Minibinder swaps against a DUF2199 domain-containing protein from Bacteroidota

Target sequence: MAIFDFFRNRRKGAPSKCAKCGEFHDKLPAIGFTTPFYYEVLNETDKARMATLSEDFCVIEHEEQTDRFIRATLTLQVNDACEDLDYGIWVSLSEKSYDEYAAEFKNNTAGKTYFGRISNDIPEYATSTLELHVQVITKSGGLRPELVPYESDHPFILDWQNGITIAEAEKRINRCKDQSG

Starting binder sequence: MSKEEKKLKRILRRLLAGMEYAMRQGKTSGVVAVSVWDEDDEDDPPDSPSDTVTVDWDTEVYALALELLRRLR

Folding the sequences together gives this model.
Amino acid sequence: MAIFDFFRNRRKGAPSKCAKCGEFHDKLPAIGFTTPFYYEVLNETDKARMATLSEDFCVIEHEEQTDRFIRATLTLQVNDACEDLDYGIWVSLSEKSYDEYAAEFKNNTAGKTYFGRISNDIPEYATSTLELHVQVITKSGGLRPELVPYESDHPFILDWQNGITIAEAEKRINRCKDQSG
Amino acid sequence: MSKEEKKLKRILRRLLAGMEYAMRQGKTSGVVAVSVWDEDDEDDPPDSPSDTVTVDWDTEVYALALELLRRLR
């Protein structure tokens, strides 16, 4: 089950002219996962016993290891539209990277880079997106990092490299709206 | 617990999680992806293109994975 929500950077307030075309139009809604996959699959007892979850952080303490996740953004270019499709995606980090990111979250300097692994399964792809390797690039304090995938033949990474159509972007958005009931 | 035993438990736990999630969606077979990386390599990109493998599963594979995890405690 995919759980979708809008990001902080969603359209707000009165419409403004598009910088690309000069016309007024709606922006694309973002597609966001509210939890990492590995949290979502826990039963309620294990969530309460082993995990903590906030808007930007998730920690799962297994007997054998601790999993650490942060929420980030990945942007797909939409080649035939004025705006891109934003994804809100969870990624796993090493203990060292997580601790540094968390300690500096509100004061982060843009451009720091961590290694992460995608921790959500995007349903449009037949091959799972879980564990795809990404660079995690920080933004100014309080803003979520941007994901830059490493090279791969995975269709999601090819879409990131090549962009998608507005028709495909709207199809994915409509699927999310249909599943939210 | 040895380093190898911890890694095996993690792999089995993630396989089971994927299968259980699919079964909640009504599936009795499918494919799950599992990371096989060592914890010590998390800060650097791996030398290979992926440290992930895919596993074809069905209910018999699920039962086997569950039994293997029980034996590891």

Nothing here is measured in a lab: every structure and every effect on binding is a computed prediction.

The first mutant carries Y21->F in the binder's first helix. Y21 packs against target M1, F37, E40 and V41 and hydrogen-bonds to E40 and the backbone of M1. The swap is expected to leave affinity about the same. F21 keeps only the packing on F37, E40 and V41, suggesting that the hydroxyl adds little. The starting design remains the parent, the best design so far.

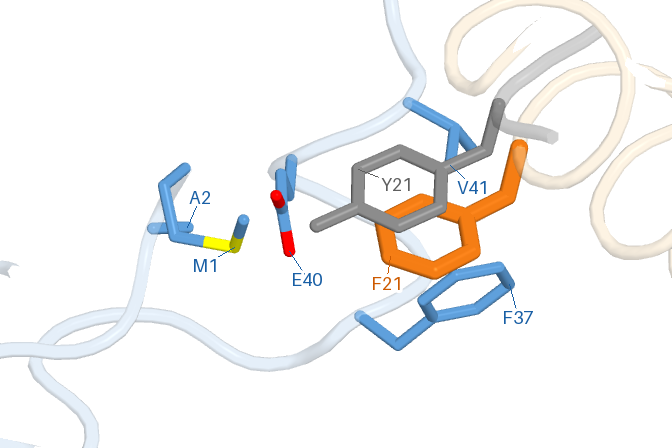
Y21->F beside target M1, F37, E40 and V41, with the old side chain gray, the new one orange and target residues blue. In every panel, a dashed line is a polar contact in that particular model; the description keeps to bonds found in a majority of the models.

R14->E changes a first-helix arginine that lies against target Y38 and forms salt bridges with D67 and E131. A large reduction in affinity is expected, and the parent stays. The mutant cannot be placed on the target with confidence. A carboxylate here would probably be repelled by the two acids that the arginine pairs with.

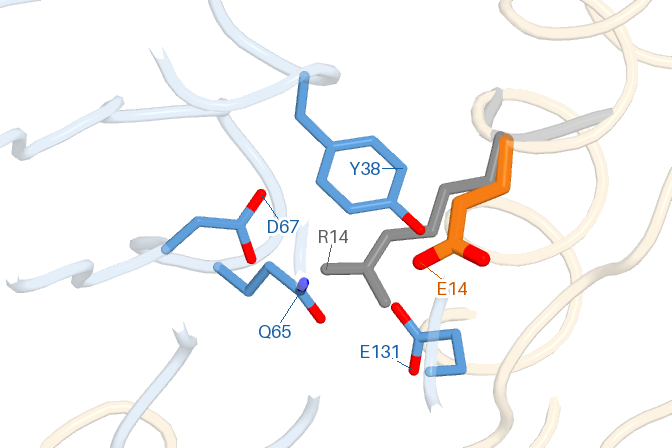
R14->E laid onto the parent's pose, with target Y38, Q65, D67 and E131.

E42->Q neutralizes a binder loop residue that rests on target S94. Expected affinity hardly moves, so the swap is dropped. Q42 hydrogen-bonds to target R117, while binder Y21 loses its bond to E40. The negative charge at position 42 seems dispensable.

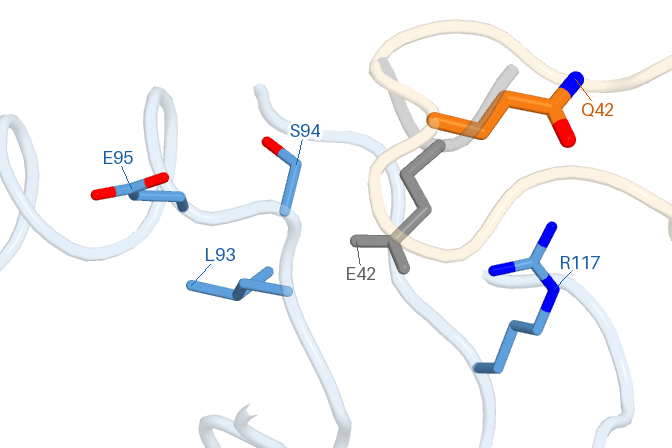
E42->Q near target L93, S94, E95 and R117.

Q25->L replaces a first-helix residue that only grazes target M1. No real change in affinity is expected, and the parent is unchanged. L25 makes no lasting contact. Binder A17 gains packing on target F37, and Y21 loses its hold on M1 and its bond to E40, again suggesting that those Y21 contacts matter little.

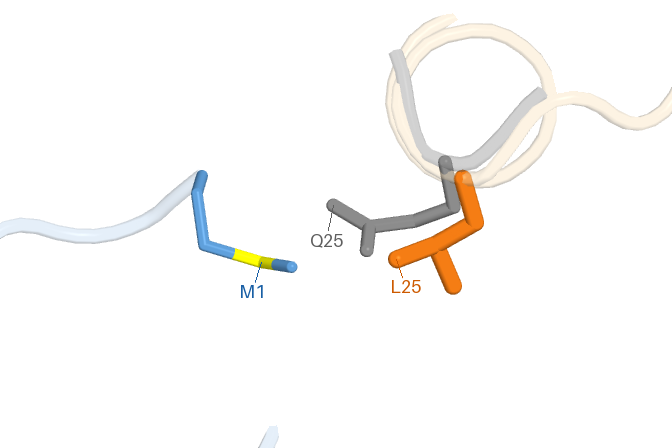
Q25->L near target M1, with the old binder laid onto the new pose.

A33->I enlarges a residue in the binder's first strand that just brushes target S128. This is expected to enhance affinity, and the mutant becomes the parent. I33 packs against S128, although binder Y21 lets go of target M1. Isoleucine suits a strand, and it probably fills space that alanine leaves open.

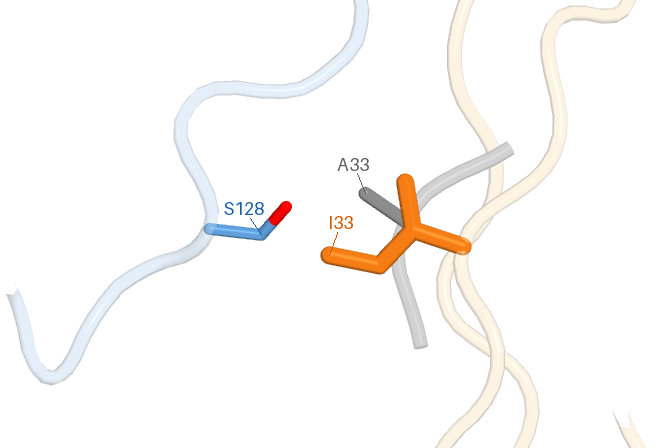
A33->I next to target S128.

R14->K puts a different positive side chain in place of the arginine that contacts target Y38, D67 and E131. It is expected to reduce affinity and is not kept. No reliable pose emerges. Charge alone appears insufficient, perhaps because arginine's broad guanidinium group can span two acids where lysine's single amine cannot.

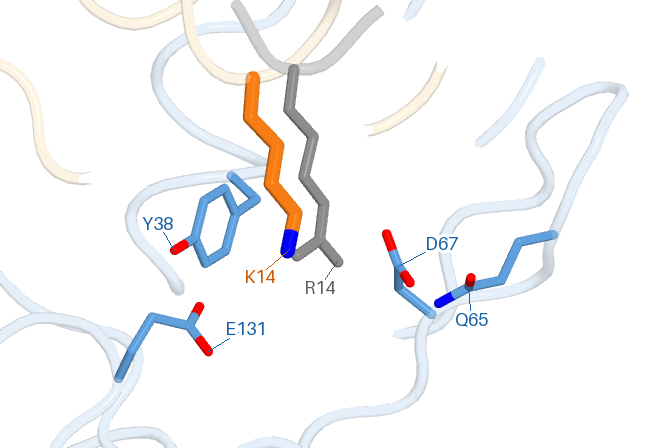
R14->K with target Y38, Q65, D67 and E131.

The next mutant combines R24->W and P46->L. In the parent, R24 in the first helix hydrogen-bonds to the backbone of target V41, and P46 in the loop sits against target Y150. Together they are expected to reduce affinity sharply, and neither is carried forward. The mutant's placement is too uncertain to show contacts. Losing arginine's reach or proline's rigidity could each be responsible.

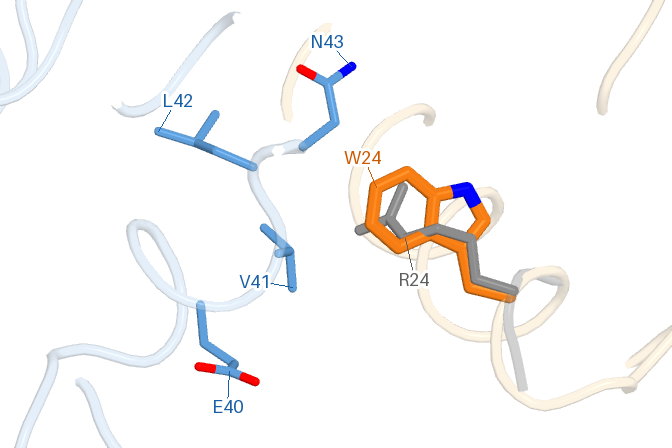
R24->W laid onto the parent's pose, near target E40, V41, L42 and N43.

V31->T in the binder's first strand comes with L69->R in its second helix. Neither original residue is in steady contact with the target. The pair is expected to enhance affinity greatly, and both enter the parent. The new residues also make no steady contact, but binder R13 gains a salt bridge to target D67. The effect seems indirect, possibly through the binder's fold or its added positive charge, and neither swap can be credited alone.

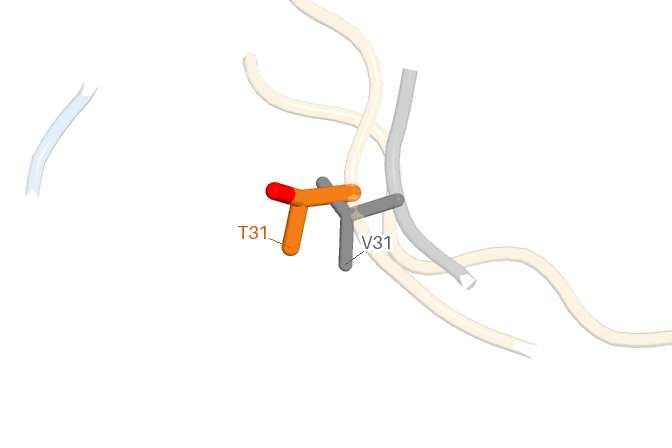
V31->T, with no target residue close enough to draw.

R71->A trims a second-helix residue that has no regular partner on the target. Enhanced affinity is expected, making this mutant the parent. A71 has no partner either, but the pose shifts. Binder M1 now packs on target E63, K9 forms a salt bridge with E63, and P45 meets S94. Binder S35 and W37 lose their packing on E131 and R117, respectively, and D43 loses its bond to S97. The contacts do not explain why this distant swap moves the binder.

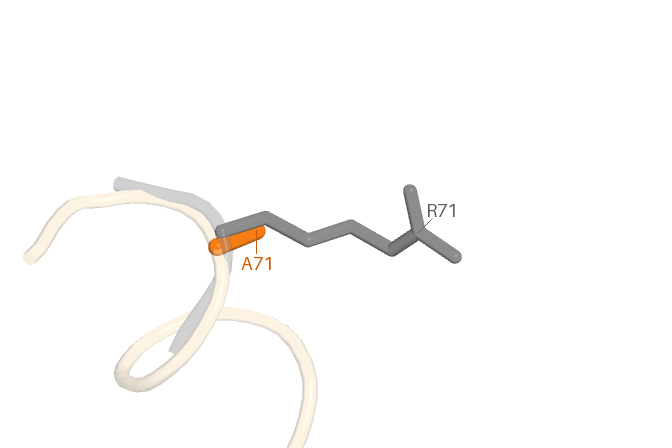
R71->A, with no target residue near enough to show.

S50->T adds a methyl group to a binder loop serine that hydrogen-bonds to target R117. The swap is expected to reduce affinity, so the parent stands. T50 makes no steady contact, and in the shifted pose binder M1 and K9 leave target E63 while D43 engages S94 and K96. Threonine still has a hydroxyl, so its extra bulk may be what the loop cannot accommodate.

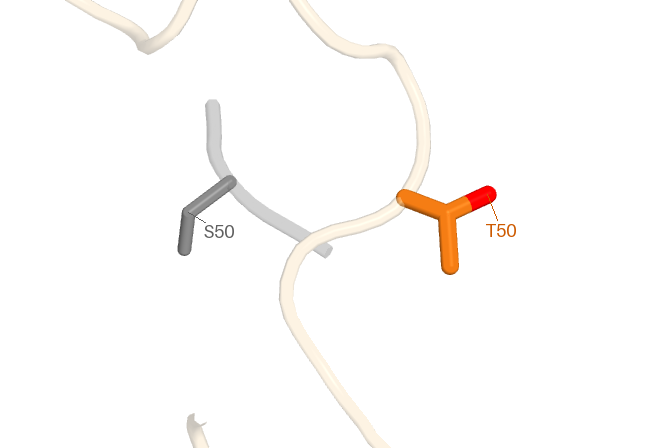
S50->T, with the old binder laid onto the new pose and no target residue in range.

A17->H is paired with S50->W. A17, in the first helix, makes only glancing contact with target V41, and S50 bonds to target R117. Affinity is expected to fall, and both swaps are discarded. H17 packs on V41, but W50 finds no partner, the pose moves, and the backbone of binder P46 loses its own bond to R117. This fits a need for a small residue at 50, though the histidine's share is unknown.

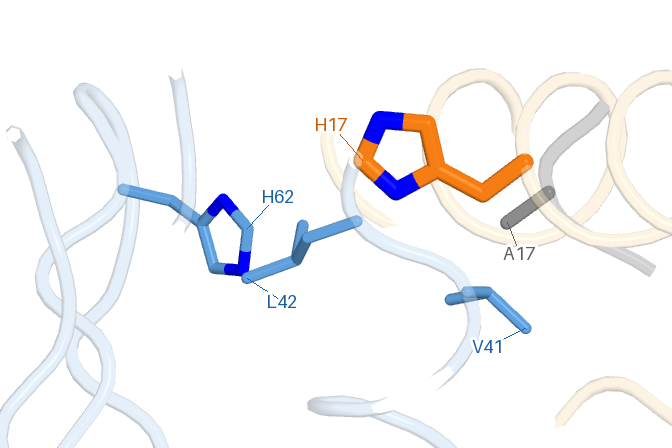
A17->H among target V41, L42 and H62.

Another mutant carries R13->M and P46->D. Binder R13, in the first helix, packs on and hydrogen-bonds to target H62 and forms salt bridges with E64 and D67, while the P46 backbone bonds to R117. A steep drop in affinity is expected, leaving the parent in place. M13 retains only the packing on H62, and D46 scarcely reaches target F115. The pose shifts, and binder K9 loses target E63 and E64. Removing a positive charge from this acidic patch is a plausible cause, but the loop swap may contribute too.

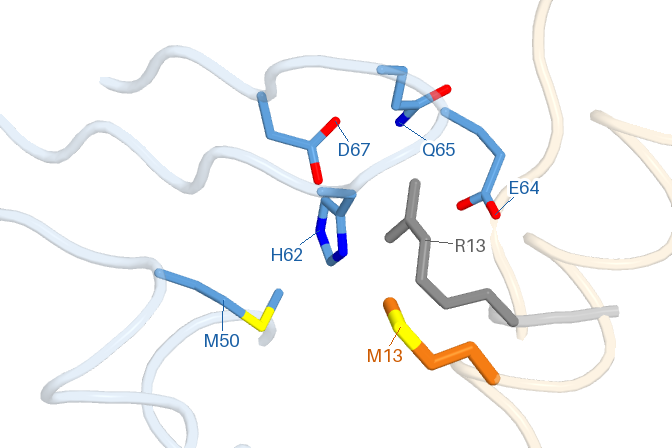
R13->M with target M50, H62, E64, Q65 and D67.

D43->E lengthens a binder loop residue that lightly touches target E64, Q65 and T66. This swap is expected to reduce affinity severely and is set aside. E43 hydrogen-bonds to target S94 and S97 and packs on K96, but the binder shifts, losing the K9 salt bridge to E63 and the S35 bond to E131. The new contacts may come at the cost of a better overall fit.

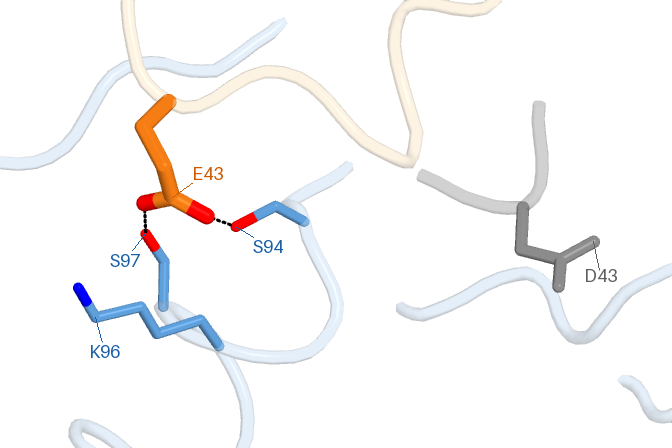
D43->E near target S94, K96 and S97, with the old binder laid onto the new pose.

K9->R alters a first-helix lysine that forms a salt bridge with target E63 and packs on E64. Affinity is expected to hold roughly steady, and the parent keeps its lysine. R9 still packs on E64 but lacks the salt bridge, so that particular pairing seems unnecessary, at least while the positive charge remains.

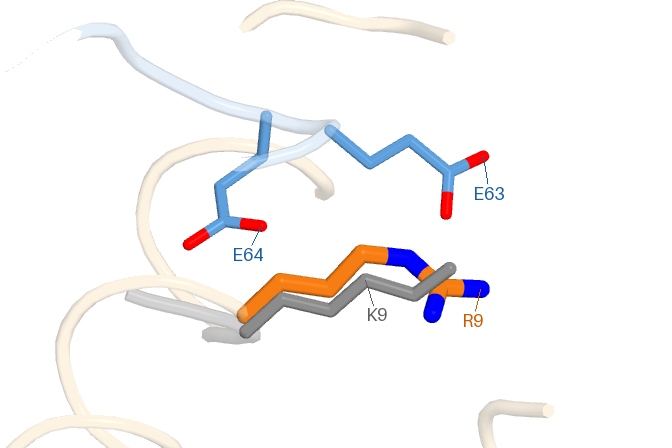
K9->R beside target E63 and E64.

K9->T is combined with P45->L. Binder K9 contacts target E63 and E64, and P45 in the loop rests on S94. The mutant is expected to have much lower affinity and is not adopted. T9 touches only E64, and L45 packs on target F115, H133 and Y150, the patch that binder P49 covers in the parent. The pose shifts, and binder P46 and D47 lose their bonds to R117 and S94. Leucine may pull the loop out of register, though the lost charge at 9 could also matter.

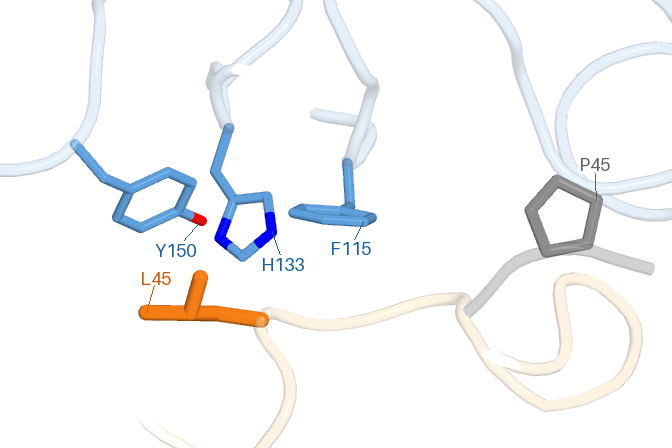
P45->L with target F115, H133 and Y150, the old binder laid onto the new pose.

The best design overall carries V31->T, A33->I, L69->R and R71->A. Its interface is predicted with confidence, and it is expected to bind far more tightly than the starting design.

Final binder sequence: MSKEEKKLKRILRRLLAGMEYAMRQGKTSGTVIVSVWDEDDEDDPPDSPSDTVTVDWDTEVYALALELRRALR

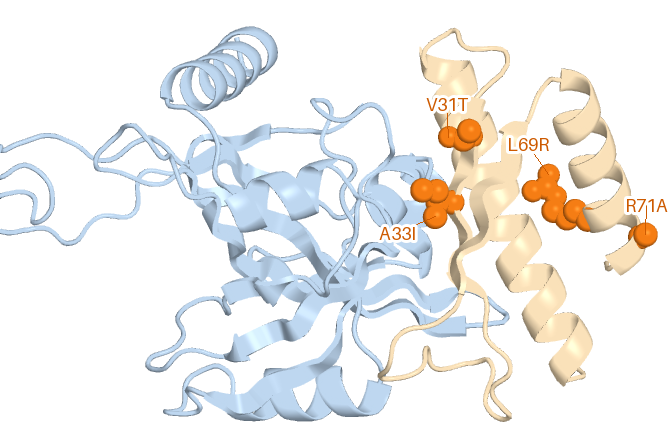
The final complex, with the target pale blue, the binder pale orange and the side chains that differ from the start as orange spheres.

The predictions favor a binder whose first helix presents positive side chains to the target's acidic E63, E64, D67 and E131. Position 14 wants arginine, with lysine poorer and glutamate far poorer. R13 also serves this patch, though it is only changed as part of a pair, and position 9 accepts lysine or arginine. Either tyrosine or phenylalanine at 21 covers target F37, E40 and V41, and R24 bonds to the V41 backbone. In the first strand, isoleucine is favored over alanine at 33, where it ends up against target E131 alongside S35.

In the binder's loop, the predictions favor a short aspartate at 43 and a small serine at 50 to meet target R117, with D47 bonding to S94 and S97 and P49 covering F115, H133 and Y150. Lengthening 43 or enlarging 50 is best avoided, as is replacing P45 or P46, although the evidence on the prolines comes only from paired swaps. Away from the interface, T31 with R69, and A71, are favored without any steady target contact of their own.